Target, a bacterial metal-dependent hydrolase (possibly a single domain of it): MTAWRDKDEFKARVLEWADKLGVKAHSLSVRPMRRKWASCSTAGNLSFNSELLDLNRELGDYVIVHELLHFHAPNHGKLWKSLMRAHLGDYEVQADRLPVLGESTTPGQPPPKKHPNRSAS

Starting binder, a 118-residue nanobody: EVQLVESGGGLVQPGGSLRLSCAASGFYVDVYIMSWVRQAPGKGLEWIGRIYQDGTTNYNPSLKSLVTISRDNSKNTLYLQMNSLRAEDTATYYCARVRNTDGRPTYWGQGTTVTVSS

Folding the sequences together gives this model.
Amino acid sequence: MTAWRDKDEFKARVLEWADKLGVKAHSLSVRPMRRKWASCSTAGNLSFNSELLDLNRELGDYVIVHELLHFHAPNHGKLWKSLMRAHLGDYEVQADRLPVLGESTTPGQPPPKKHPNRSAS
Amino acid sequence: EVQLVESGGGLVQPGGSLRLSCAASGFYVDVYIMSWVRQAPGKGLEWIGRIYQDGTTNYNPSLKSLVTISRDNSKNTLYLQMNSLRAEDTATYYCARVRNTDGRPTYWGQGTTVTVSS
Repeated sequence: MTAWRDKDEFKARVLEWADKLGVKAHSLSVRPMRRKWASCSTAGNLSFNSELLDLNRELGDYVIVHELLHFHAPNHGKLWKSLMRAHLGDYEVQADRLPVLGESTTPGQPPPKKHPNRSAS
Repeated sequence: EVQLVESGGGLVQPGGSLRLSCAASGFYVDVYIMSWVRQAPGKGLEWIGRIYQDGTTNYNPSLKSLVTISRDNSKNTLYLQMNSLRAEDTATYYCARVRNTDGRPTYWGQGTTVTVSS
């Protein structure tokens, strides 16, 4: 099972990758974002889109490493690509599978929702 | 645009079997947790089960022996196999894309209707 449980688990994974990559961010947040999966300010304040929690772990890792490696390689040139491949292997598959943000708010109406799943608890 | 289209419903005799399909577009079905739910006439939604990103499944215990969820990633399609159908399985069946943190469907389709009747 590869689902993210909560923001704290995601933040812990970001810190795990940051340590592995030799990167220190000034701050780290996981929050709603409209048109980006992640951002980093010039002061080193990292933000990750809370919608990443709904994706599989491979895509989460892709976005994390993508953002953190910009501390070492500010563009998507050969250095960045080499580092991405060293840590994630065939990362381009993940890039192609990342959902497009900014989807319209006009999908069809869902049926009335009931969450409680007796078997899950 | 995100779209989920269920199909394969229809009239089936008691004791019969049926496989429902859910074709997804706008996203890959193995990226999200996906689920099946149903709504019998005059009743609320009943959760059937879910399939996780790695393909493992979890089912409503009351239905576990009767249903199997699977998917074909190359067709971007989710399936619900139902066996030993009974009149109480008459319902509209929906597939849904699920938010991990609370299990809430964020998208689902129009549904496909299964009628179990002799």

The site took in the target's N-terminus, its helix and loop residues from Leu53 to Leu59, and a mostly loop stretch from Arg97 toward the C-terminus. At the start, the binder's CDR1 held target Arg97 through Tyr28 and Asp30 and lay against target Leu55. CDR2 reached target Met1, CDR3 met target Leu53 and Asp54, and the framework covered target Pro110 and Pro111. Numbering is sequential along each chain and follows no antibody scheme. All structures and binding outcomes here were computed, not measured.

The first variant combined Arg97→Asn, Thr101→Val and Gly103→Thr in the binder's CDR3. The predicted effect was strongly negative, so the starting design remained the baseline. Of these positions, only Thr101 had made a steady contact, with target Leu53. The variant could not be placed reliably, leaving the cause unknown.

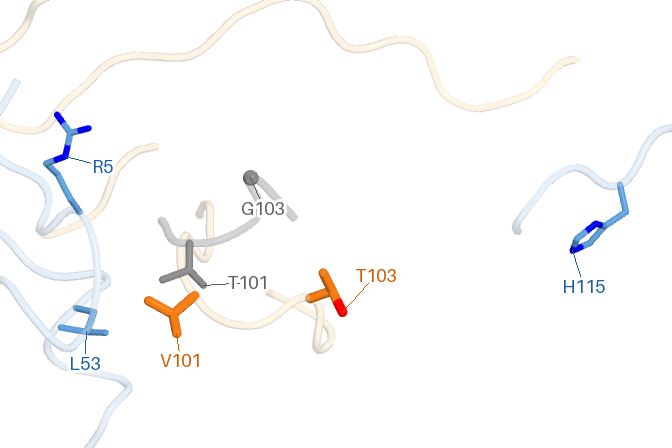
Binder Thr101→Val and Gly103→Thr near target Arg5, Leu53 and His115, with old side chains gray, new ones orange and target residues blue. Each close-up shows one of several predicted models, with close polar atoms joined by dashes; the text goes by what most predictions agree on, which may be fewer bonds.

With Tyr28→Asn in CDR1, Tyr59→Gly in CDR2 and Arg104→Tyr in CDR3, the modelled interaction got weaker. Binder Tyr28 had rested against target Arg97, Tyr59 had grazed target Ser119, and Arg104 had no regular partner. Losing the ring beside the target arginine may have mattered, but no dependable pose emerged to support this.

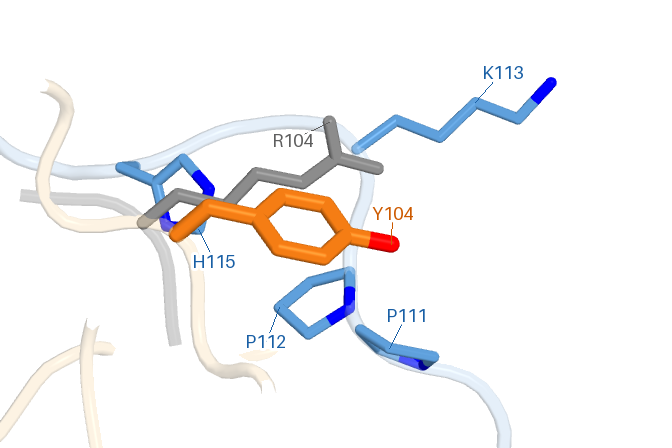
Binder Arg104→Tyr with target Pro111, Pro112, Lys113 and His115.

Asp54→Tyr, alone in the binder's CDR2, had a positive predicted effect. The aspartate had touched target Met1 and Thr2 and hydrogen-bonded to the Met1 backbone. Tyrosine instead packed against target Met1 and Glu58, with hydrogen bonds to Glu58 and the Arg57 backbone. Nearby, binder Gln53 gained a hydrogen bond to the backbone of target Leu55, while binder Tyr52 lost contact with Met1. A long, neutral side chain with a hydroxyl donor probably suited the glutamate's surroundings better than a short acid did. This variant became the baseline.

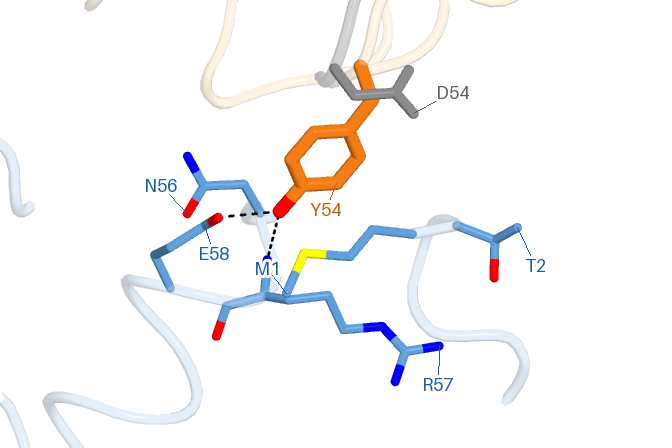
Binder Asp54→Tyr with target Met1, Thr2, Arg57 and Glu58.

Asn100→His in CDR3 weakened the modelled interaction. The asparagine had hydrogen-bonded to the backbone of target Trp4 and Leu53. Histidine kept the Trp4 bond, exchanged the Leu53 bond for one to target Arg5, and touched more of the N-terminus. Meanwhile binder Leu45 lost target Pro111, and binder Arg99 lost target Asp54. The ring's broader contact apparently did not make up for these losses.

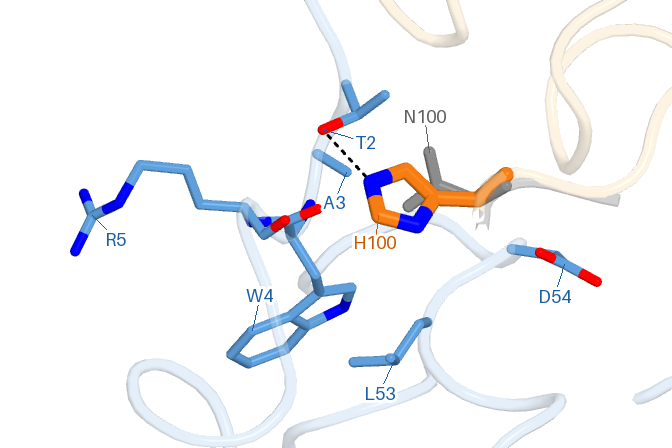
Binder Asn100→His with target Trp4, Arg5, Leu53 and Asp54.

For Thr101→Leu in CDR3, the predicted effect was negative. Threonine had sat against target Leu53, whereas leucine only brushed target Arg5 and Asp6 as the binder shifted. The larger side chain seemed unable to settle against Leu53 in this background.

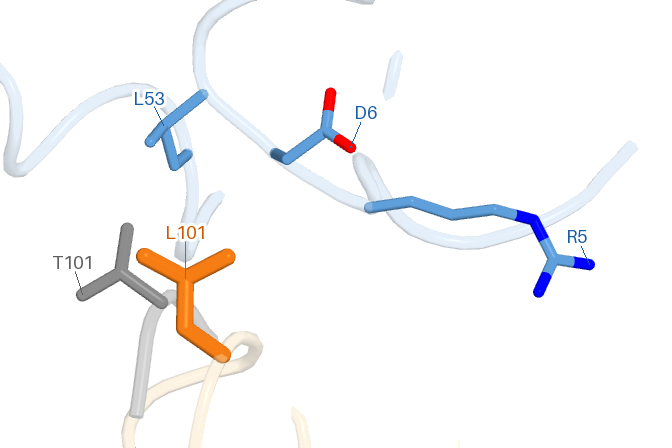
Binder Thr101→Leu with target Arg5, Asp6 and Leu53.

The next variant joined Arg50→Lys in CDR2 to Thr101→Leu and Pro105→Trp in CDR3, and the modelled interaction got stronger. In a shifted pose, binder Leu101 packed against target Asp6 as well as the threonine's old partner, Leu53. Binder positions 50 and 105 had lacked steady contacts; now Trp105 grazed target Asn117, and Lys50 lay near target Arg118, a normally unfavorable pairing of positive charges. Binder Trp47 gained target Ala120, while Arg99 lost target Asp54. Since leucine alone had been detrimental, one or both companion changes probably helped, perhaps by reseating the binder. All three were carried into the new baseline.

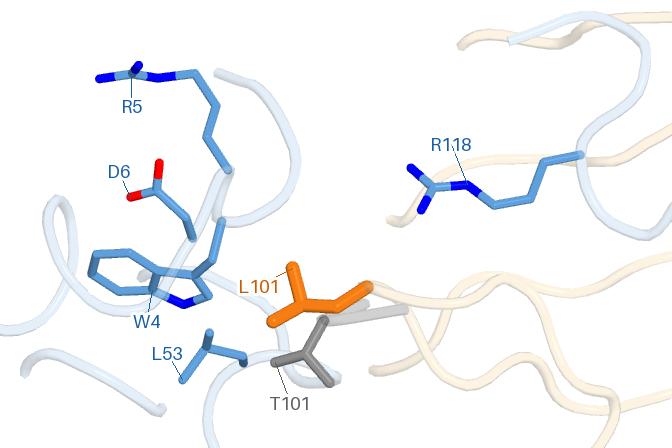
Binder Thr101→Leu with target Trp4, Arg5, Asp6, Leu53 and Arg118.

Tyr28→Phe in CDR1 left the modelled interaction essentially unchanged. Although the pose moved, phenylalanine lay against target Arg97 as tyrosine had, suggesting that the hydroxyl contributed little. The baseline kept tyrosine.

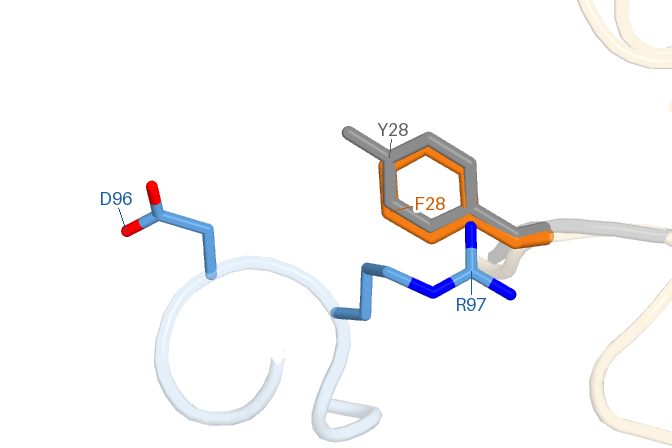
Binder Tyr28→Phe with target Asp96 and Arg97.

Tyr54→Asp in CDR2, with Leu101→Arg and Trp105→Pro in CDR3, made the modelled interaction much weaker. Binder Asp54 lacked the tyrosine's bonds to target Arg57 and Glu58 and only skimmed Met1 and Thr2. Arg101 gave up target Asp6 and Leu53 for a faint contact with target Asp54, while Pro105 met target Pro116. Both loops had lost packing, so the decline could not be assigned to one change.

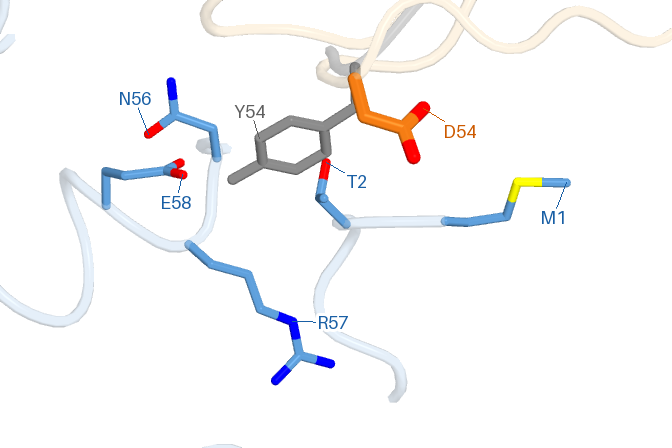
Binder Tyr54→Asp with target Met1, Thr2, Arg57 and Glu58.

When Tyr54→Asp and Trp105→Pro came with Asn58→Tyr in CDR2, the predicted effect was again strongly negative. The pose moved, and the aspartate bonded to the backbone of target Met1 without reaching Arg57 or Glu58. Binder position 58 lost its light contact with target Ala120 and Ser121, as did position 105 with target Asn117. Retaining Leu101 was not enough to offset this combination.

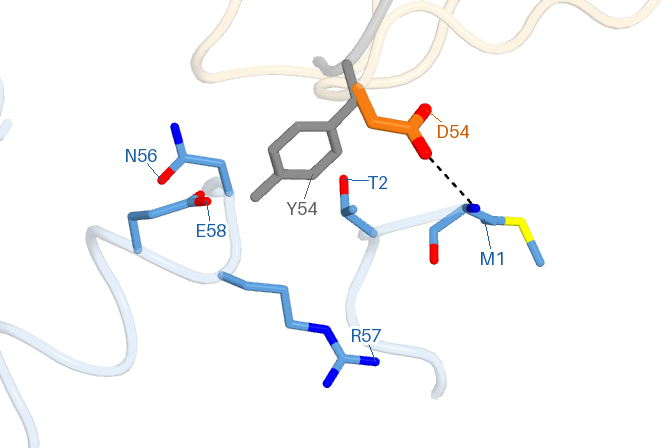
Binder Tyr54→Asp beside target Met1, Thr2 and Asn56 to Glu58.

The single CDR2 change Tyr52→Trp greatly weakened the modelled interaction. Either ring made only marginal contact with target Ala3, but with tryptophan the binder shifted and its Trp47 came away from target Ala120. The local contacts did not explain so large a decline; the extra bulk may have disturbed how the binder sat.

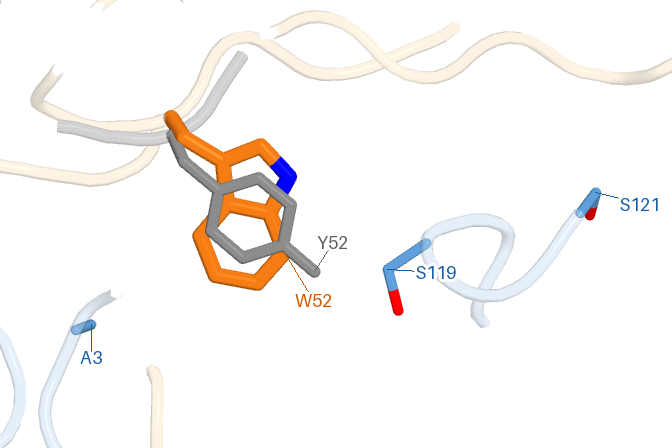
Binder Tyr52→Trp with target Ala3, Ser119 and Ser121.

Tyr28→Asp, Tyr54→Arg and Thr106→Val, one in each CDR, had a large negative predicted effect. No reliable pose was found. The changes removed the rings that had met target Arg97 and Glu58, whereas binder Thr106 had no steady partner. Arginine could in principle pair with Glu58, but might also be repelled by target Arg57.

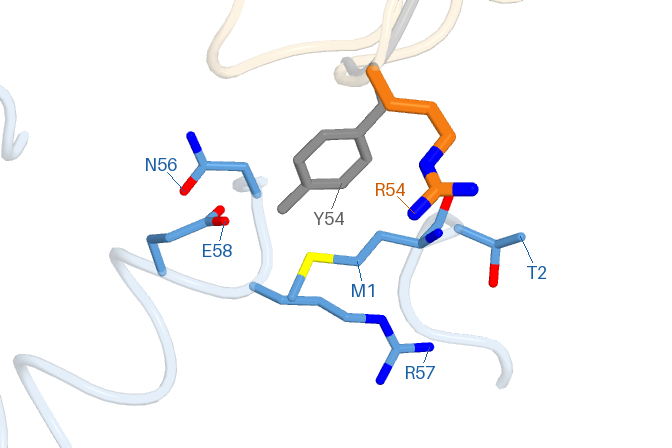
Binder Tyr54→Arg, laid onto the baseline pose, with target Met1, Arg57 and Glu58.

With Tyr54→Asn and Asn58→Tyr in CDR2 and Arg104→Glu in CDR3, the modelled interaction became far weaker, and the binder's placement was uncertain. Of the replaced residues, only Tyr54 had been closely engaged. Asparagine was plausibly too short to reproduce its bonds to target Arg57 and Glu58, though the other changes could also have contributed.

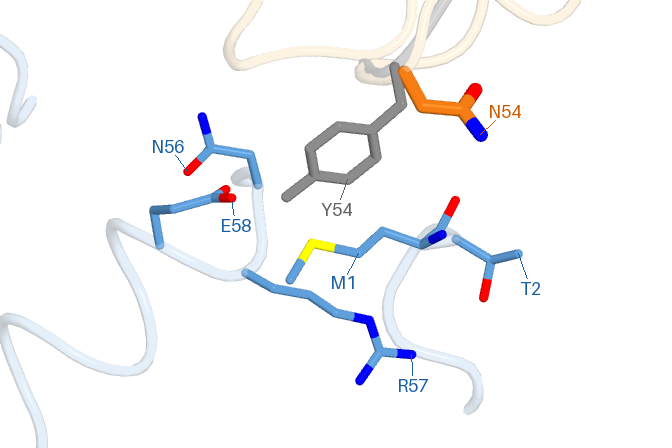
Binder Tyr54→Asn, laid onto the baseline pose, with target Met1, Arg57 and Glu58.

Another variant carried Tyr54→Asp together with Gly103→Leu and Trp105→Pro in CDR3. Its predicted effect was sharply negative. Leucine packed against target Arg118, which glycine had hardly reached, and proline brushed target His115. The aspartate bonded to the backbone of target Met1 but left Arg57 and Glu58 unengaged. Any benefit from the new CDR3 packing was evidently outweighed.

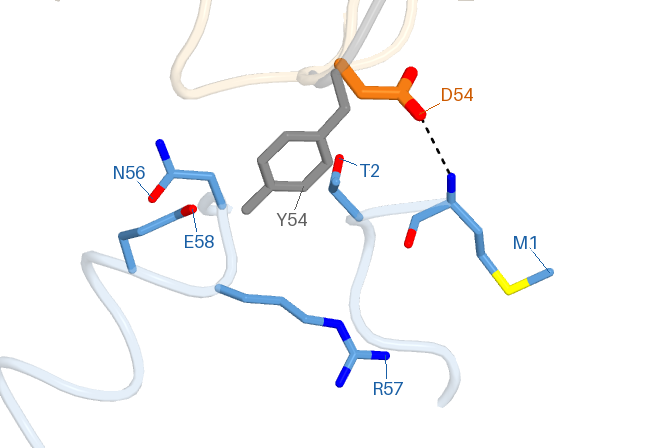
Binder Tyr54→Asp near target Met1, Thr2, Asn56, Arg57 and Glu58.

Tyr54→Gln and Asn58→Val in CDR2, plus Tyr107→Gln in CDR3, gave a much weaker modelled interaction. In the altered pose, Gln54 only grazed target Thr2, Val58 had no lasting contact, and position 107 traded a light touch on target Thr105 for one on target Thr106. Glutamine can donate hydrogen bonds, but here it made none of those the tyrosine had.

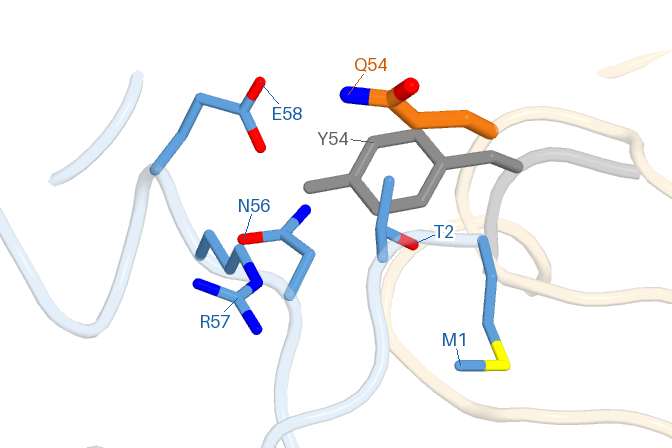
Binder Tyr54→Gln with target Met1, Thr2, Arg57 and Glu58.

For the adjacent CDR2 changes Tyr52→Ser, Gln53→Met and Tyr54→His, the predicted effect was strongly negative. Serine lost the faint contact with target Ala3. Methionine lay against target Ala3, Leu55 and Asn56 but could not replace glutamine's bonds to the backbone of target Asp54 and Leu55. Histidine engaged only target Met1, suggesting that a ring alone did not ensure reach to Glu58. As the pose moved, binder Val31, Trp47 and Leu101 lost target Leu55, Ala120 and Leu53, respectively.

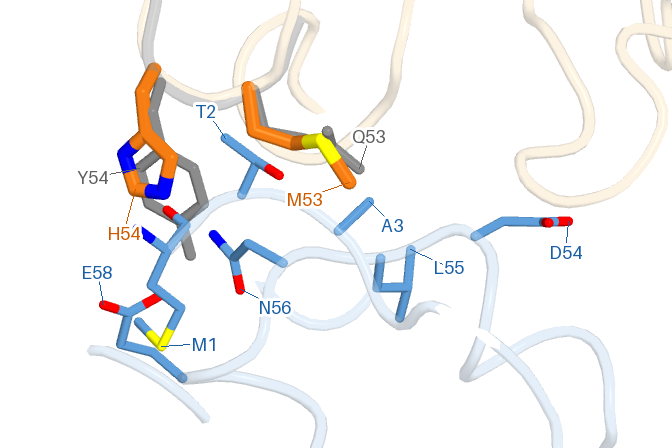
Binder Gln53→Met and Tyr54→His with target Met1, Ala3, Asp54, Leu55, Asn56 and Glu58.

Tyr28→Leu and Tyr32→Trp in CDR1, with Asn58→Tyr in CDR2, left the modelled interaction far weaker. Binder Tyr28 had covered target Arg97, and Tyr32 had fitted against target Asp54, Leu55 and Pro99, while Asn58 was peripheral. Reshaping both CDR1 side chains may have spoiled that fit, but there was no trustworthy pose to confirm it.

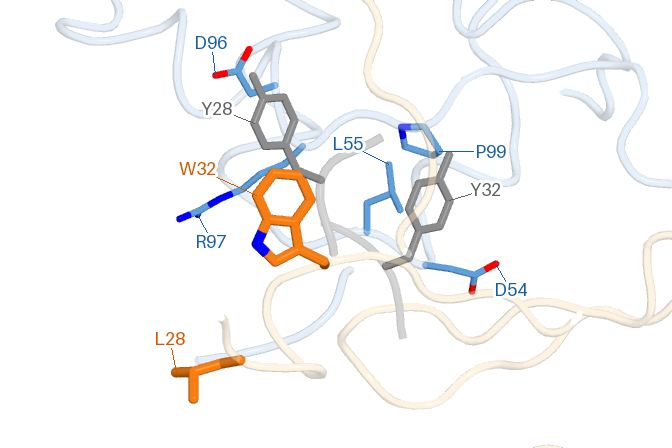
Binder Tyr32→Trp and Tyr28→Leu with target Asp54, Leu55, Asp96, Arg97 and Pro99.

The best design overall carried Arg50→Lys, Asp54→Tyr, Thr101→Leu and Pro105→Trp. Its modelled interaction was far stronger than that of the start, and its interface was predicted with confidence.

Final sequence: EVQLVESGGGLVQPGGSLRLSCAASGFYVDVYIMSWVRQAPGKGLEWIGKIYQYGTTNYNPSLKSLVTISRDNSKNTLYLQMNSLRAEDTATYYCARVRNLDGRWTYWGQGTTVTVSS

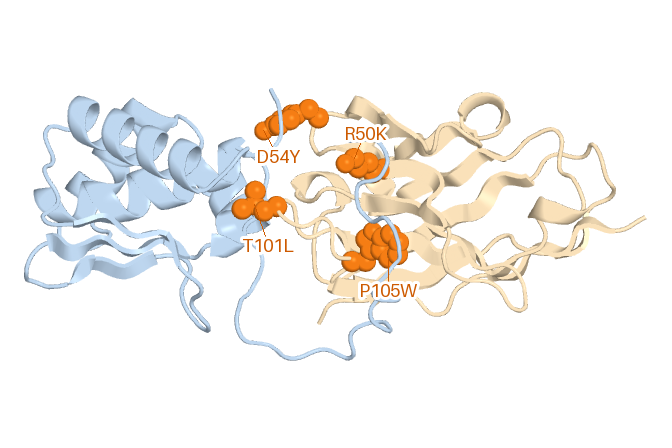
The whole final complex, with the target pale blue, the binder pale orange and side chains that differ from the start as orange spheres.

Against this target, the predictions most clearly favored tyrosine at binder position 54, spanning target Met1, Arg57 and Glu58. It was the only gain traced to a single change, and every variant that replaced it fared far worse, though always alongside other changes. The favored interface also used amides at binder Gln53 and Asn100 to hydrogen-bond to the target backbone. In CDR1, it set an aromatic ring at 28, either tyrosine or phenylalanine, and a salt bridge from Asp30 against target Arg97, with Val31 and Tyr32 around target Leu55. Framework Trp47 and Trp108 held the target's C-terminal stretch, and binder Leu101 was favored only in the company of Lys50 and Trp105. The predictions argued against tryptophan at binder position 52, histidine at 100 and aspartate at 54, and more tentatively against giving up hydrogen bonds to the target backbone in exchange for extra packing.